# Side chain by side chain: a minibinder for Spo0E

The target was the sporulation protein Spo0E from Paenibacillus, possibly a single domain of it.

Target sequence: MHYTQERDSVREVSVIDSLEHKINELRKKLTEIVQIKGGFADEEVIRISQQLDTYIVQMQSRQEKRKNQ

Starting minibinder sequence: MKKSPNIELLETYLEQFELLLEDAKKTKKNKGEEERRKEFKHSRKFAAWLYGQVKKVMNKSGAYDGLTEEEAKELKELFKEITEIHYEIMEIMQ

Every structure and outcome described here was predicted by computation, and none was measured.

The first variant carried L20W, in the binder's first helix, and it ranked lower than the starting design. Leu20 had rested against Phe40, in a loop of the target. With tryptophan there, the binder could not be placed reliably, perhaps because the bulky ring did not fit where leucine had. The starting design remained the baseline, the best design so far.

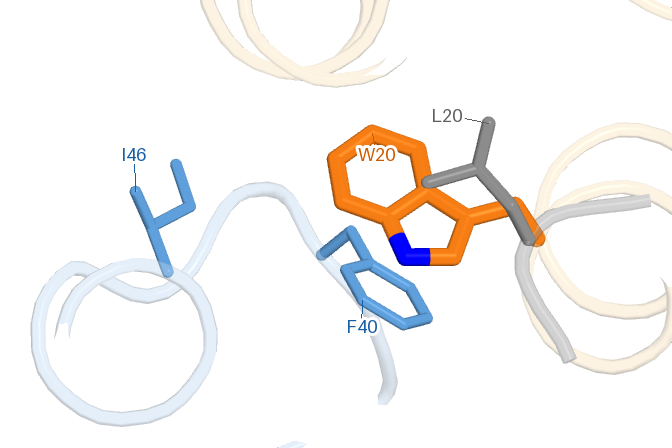
L20W laid onto the earlier design's pose, with the old side chain in gray, the new one in orange and target residues Phe40 and Ile46 in blue. Only one of the repeated predictions is pictured each time, with dashes for its possible hydrogen bonds; the description keeps to bonds found in a majority of the models.

V57S, in the second helix, was predicted to impair binding. The binder's Val57 had leaned on the target's Gln60, and the serine variant gave no trustworthy model of the complex. A small polar side chain probably covered that surface less well. Valine stayed.

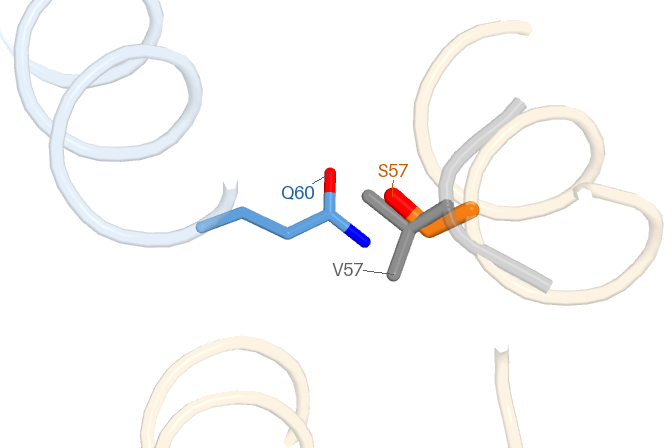
V57S laid onto the earlier design's pose, beside target Gln60.

With H42K, also in the second helix, predicted affinity was much higher. His42 had made no consistent contact with the target, whereas lysine lay against target Ala41 and formed a salt bridge with target Glu43. Its long, flexible chain seems to have offered reach that histidine lacked, along with a charge suited to an acidic neighbor. This variant became the baseline.

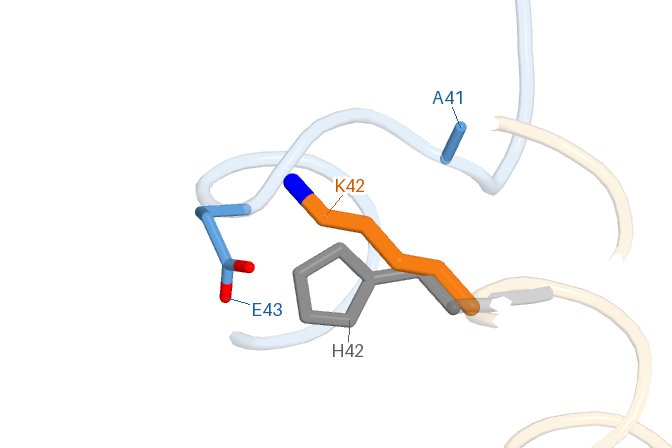
H42K with target residues Ala41 and Glu43.

K60N, in the loop after the second helix, weakened the modelled interaction. The salt bridge between binder Lys60 and target Glu64 gave way to a hydrogen bond. The shorter, neutral asparagine was plausibly a poorer partner for the glutamate, and the substitution was dropped.

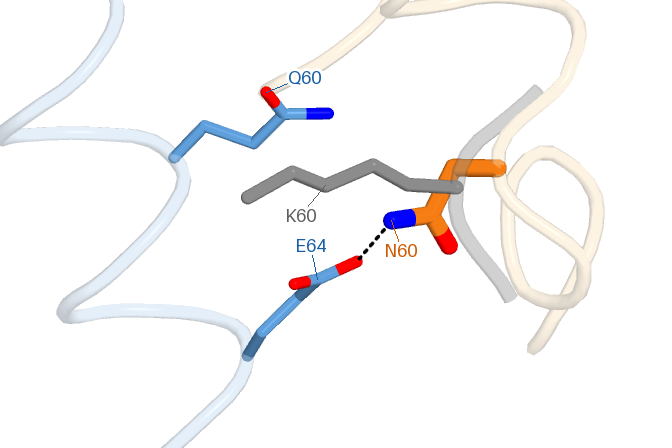
K60N beside target residues Gln60 and Glu64.

Next came E8F, in the first helix, which ranked far higher than the baseline. Binder Glu8 had sat close to target Glu20, putting two negative charges together. Phenylalanine instead settled against the target's Glu20, Ile23, Asn24 and Met59, so the gain likely came from both removing a repulsion and covering a partly nonpolar patch.

Other contacts shifted too. Binder Met1 picked up target Ile16, Asp17 and Glu20, while binder Thr12 left target Ile56 and binder Asp65 lost a backbone hydrogen bond with target Lys67. E8F joined H42K in the baseline.

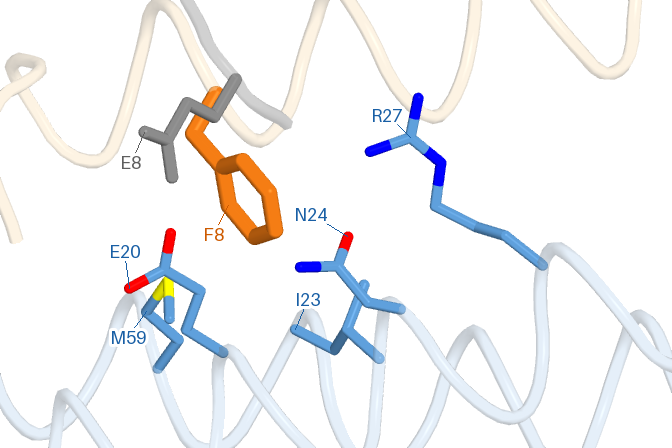
E8F among target residues Glu20, Ile23, Asn24, Arg27 and Met59.

Q16E, further along the first helix, was predicted to impair binding severely. Gln16 had touched target Leu30 and hydrogen-bonded to target Ser49. Glutamate lost that bond and lay against the target's Leu30 and Leu52, a greasy setting where a charge is probably costly. Binder Met1 also lost its recent contacts, although binder Lys2 gained a salt bridge to target Asp17. Glutamine was retained.

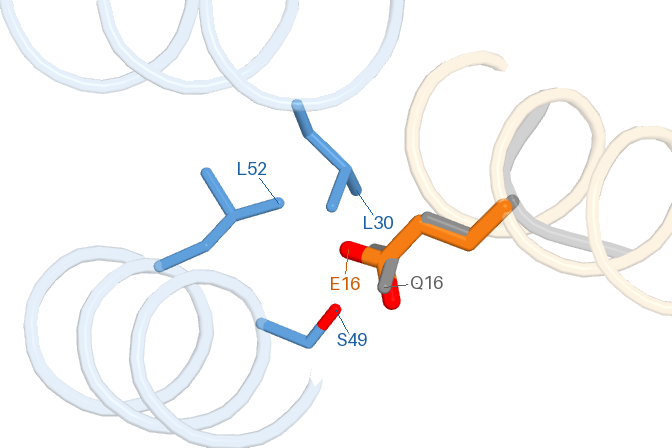
Q16E with target residues Leu30, Ser49 and Leu52.

For S43K, in the second helix, predicted affinity was much lower. Ser43 had sat against target Phe40, and lysine reached target Ala41 as well. Elsewhere, however, the binder's Met1, Pro5 and Gln53 lost interactions with the target's Glu20, Met59 and Asp53, respectively. The longer side chain may have crowded the target's loop and nudged the binder out of position. The baseline kept its serine.

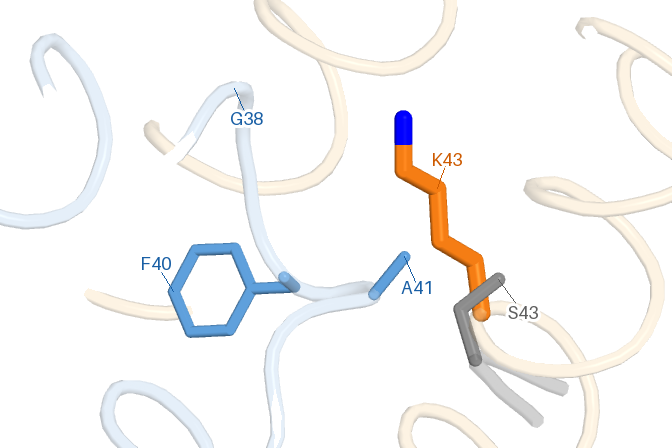
S43K next to target residues Gly38, Phe40 and Ala41.

F46A, one helical turn further on, made the modelled interaction far weaker. The binder's Phe46 had spanned target Phe40, Ile46 and Ser49, and without it no dependable arrangement of the two proteins emerged. Alanine's methyl group presumably left a hole in a largely hydrophobic cluster. The variant was set aside.

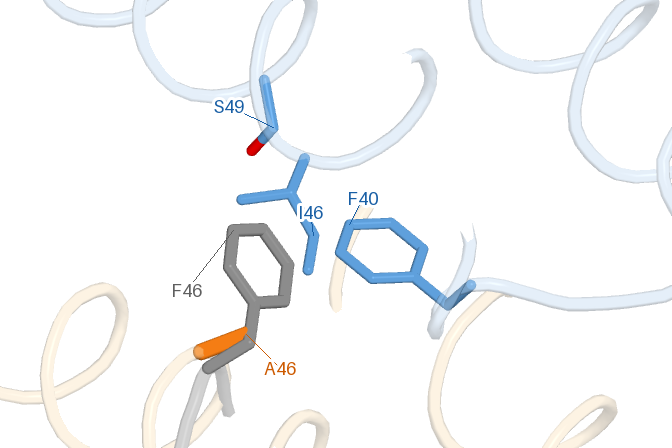
F46A with target residues Phe40, Ile46 and Ser49.

A variant combining K26H, F46W and W49D ranked far lower. Lys26, in the binder's first helix, had no lasting target contact. In the second helix, Phe46 had occupied the cluster around target Phe40, and Trp49 had lain across target Gln50 and Asp53. The new complex was too uncertain to read. Tryptophan may have been too large at position 46, and aspartate at 49 may have been repelled by target Asp53, but no single substitution could be blamed. None was kept.

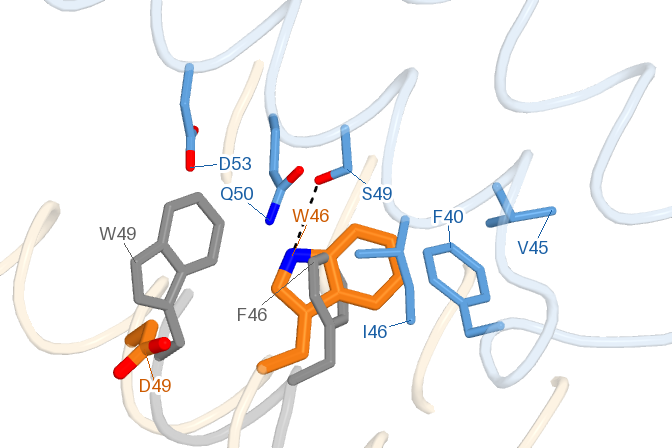
F46W and W49D with target residues Phe40, Val45, Ile46, Ser49, Gln50 and Asp53.

D65L, in the loop after the second helix, left predicted affinity about the same. Asp65 had only grazed target Lys67 in this baseline, and leucine made fuller contact with it. Extra nonpolar contact with a flexible lysine was apparently worth little, so the baseline did not change.

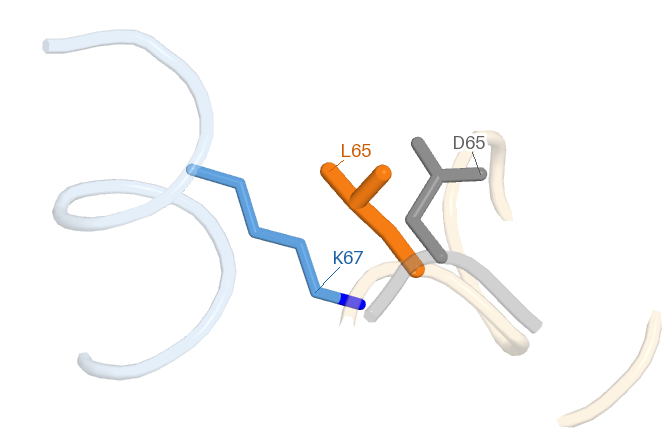
D65L beside target Lys67.

Together, F8I, T12I and W49R were predicted to impair binding greatly. In the first helix, Phe8 had covered the patch around target Ile23, and Thr12 had met target Arg27 and Leu52. In the second, Trp49 had rested on target Gln50 and Asp53. The variant could not be positioned with any certainty. Losing two broad aromatic faces is a plausible cause, though the effects were not separated, and any attraction between arginine and target Asp53 was evidently not enough. All three substitutions were discarded.

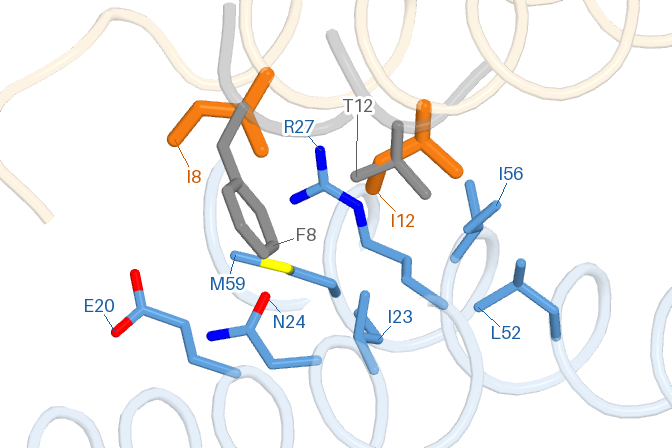
T12I and F8I with target residues including Glu20, Ile23, Arg27, Leu52 and Met59.

V57F, in the second helix, ranked about level with the baseline. Phenylalanine preserved valine's contact and backbone hydrogen bond with target Gln60, and it also reached target Ile56. The binder's Thr12 and Leu19 gained contacts while its Met1 and Pro5 lost some, so the changes may have cancelled out. Taken with V57S, this suggested that nonpolar character mattered more here than exact size. Valine was carried forward.

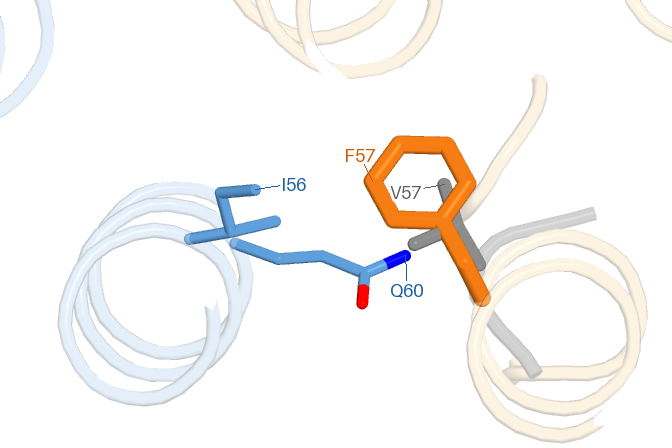
V57F with target residues Ile56 and Gln60.

With S4E, E39D and K60Y together, the modelled interaction got stronger. In the binder's opening loop, Ser4 had lacked a regular partner, and glutamate formed a hydrogen bond to target Gln63. In the second helix, Asp39 touched target Ala41 just as Glu39 had. In the loop beyond, Tyr60 gave up lysine's salt bridge to target Glu64 and its contact with target Gln60, but it still lay along Glu64 and hydrogen-bonded to that residue's backbone and to target Asn68. Binder Asp65 also regained its backbone hydrogen bond with target Lys67.

The added hydrogen bonds could explain the gain, although it cannot be assigned to any one substitution. All three entered the baseline.

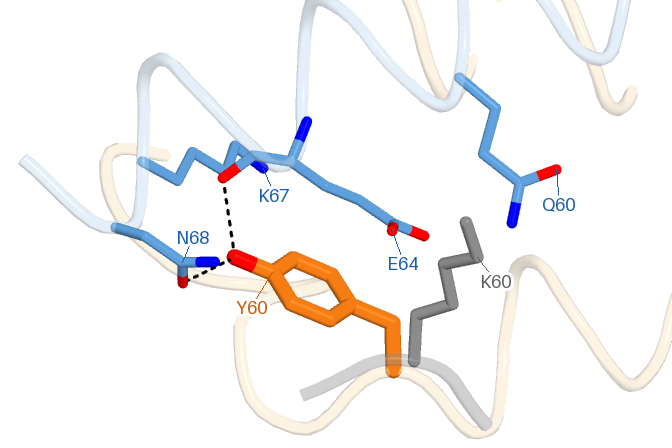
K60Y with target residues Gln60, Glu64, Lys67 and Asn68.

K42M, in the second helix, made little difference to predicted binding. In this baseline Lys42 touched target Ala41 but no longer showed its salt bridge. Methionine contacted the target's Ala41, Asp42 and Ile46, while binder Ser43 lost touch with target Phe40. Since a neutral residue did about as well, the earlier advantage over histidine may have owed more to length and flexibility than to charge. Lysine stayed in place.

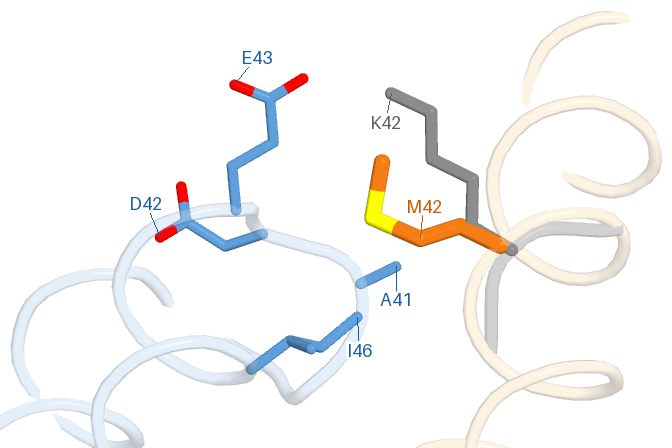
K42M with target residues Ala41, Asp42, Glu43 and Ile46.

The loop substitution D65E left the ranking essentially unchanged and was not adopted. Aspartate and glutamate both made a backbone hydrogen bond with target Lys67. Such a bond need not depend on the side chain, which fits the similar indifference to leucine at this position.

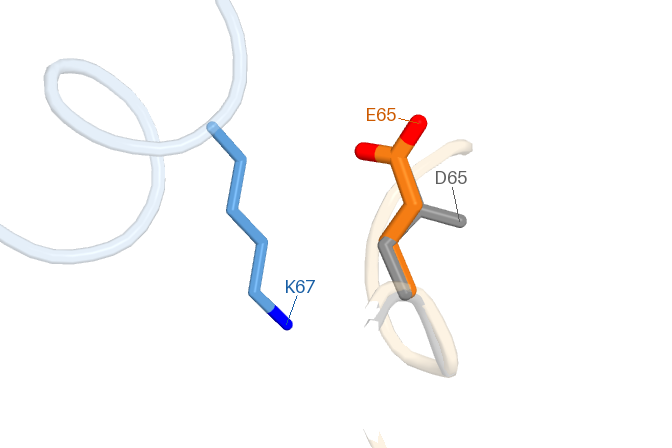
D65E beside target Lys67.

After L9E, in the first helix, predicted affinity held roughly steady. Like leucine, glutamate lay against the target's Ile56, Met59 and Gln60, and it added a hydrogen bond to the backbone of that glutamine. Binder Asn6 replaced binder Glu4 as the hydrogen-bond partner of target Gln63, and binder Thr12 regained target Ile56. Glutamate's methylene groups may have stood in for leucine, with the new bond offsetting the cost of the charge. The baseline kept Leu9.

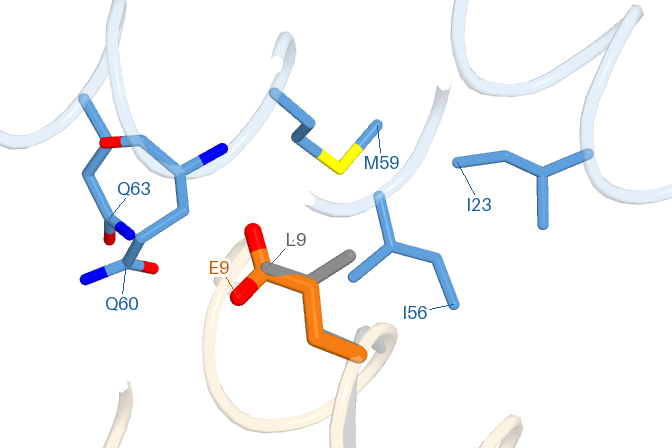
L9E among target residues Ile23, Ile56, Met59, Gln60 and Gln63.

The combination of D23L, L50G and Q53M ranked far lower. Asp23, in the first helix, had touched target Gly39 and hydrogen-bonded to the backbone of target Phe40. Leucine touched both, plus target Val34, but could not make the bond. In the second helix, Leu50 had only brushed target Ser49, and glycine made no stable contact. Binder Gln53 had hydrogen-bonded to target Asp53, whereas methionine moved over to target Val57.

Binder Leu19 gained contacts with target Thr31 and Val34, but the binder's Thr12, Gln16 and Phe46 lost their links to the target's Leu52, Ser49 and Ile46, respectively. Lost hydrogen bonds or a helix loosened by glycine could each have contributed. The variant was rejected.

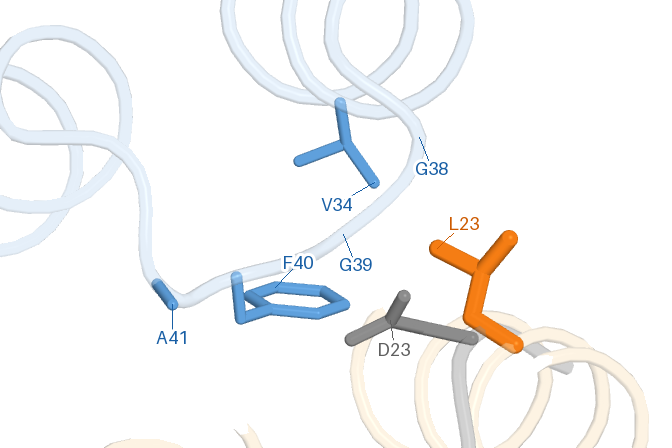
D23L with target residues Val34, Gly38, Gly39, Phe40 and Ala41.

The best design overall carried S4E, E8F, E39D, H42K and K60Y. It ranked far higher than the start, and its interface was predicted with confidence.

Final sequence: MKKEPNIFLLETYLEQFELLLEDAKKTKKNKGEEERRKDFKKSRKFAAWLYGQVKKVMNYSGAYDGLTEEEAKELKELFKEITEIHYEIMEIMQ

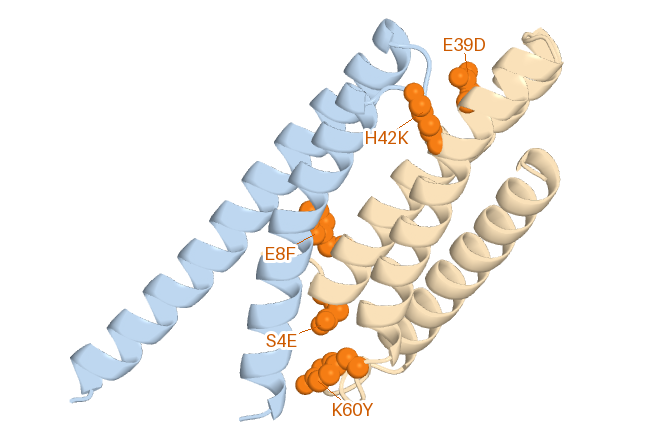
The whole final complex, with the target in pale blue, the binder in pale orange and the side chains that differ from the start as orange spheres.

Against this target, the predictions favored aromatic side chains at two binder positions: Phe8 on the patch around target Ile23 and Met59, and Phe46 against target Phe40 and Ile46. Near the target's Phe40 loop, they preferred a long, flexible lysine or methionine at binder position 42, but the small serine at 43 and leucine at 20. Binder position 57 did best with a nonpolar residue, either valine or phenylalanine.

Among the binder's polar contacts, neutral Gln16, bonded to target Ser49, had the clearest support. Asp23 on the backbone of target Phe40, and Trp49 and Gln53 at target Asp53, also looked worth keeping, though they were changed only in combinations. The same caution applied to the binder's Glu4 and Tyr60, which added hydrogen bonds near the target's C-terminal end. Binder positions 9 and 65 tolerated the substitutions tried.

The predictions argued against an acid facing target Glu20 from position 8 or pressed against target Leu30 and Leu52, and against extra bulk at binder positions 20 and 43. They also disfavored smaller side chains at binder positions 46, 57 and 60. Simply touching more of the target was not enough to raise predicted affinity.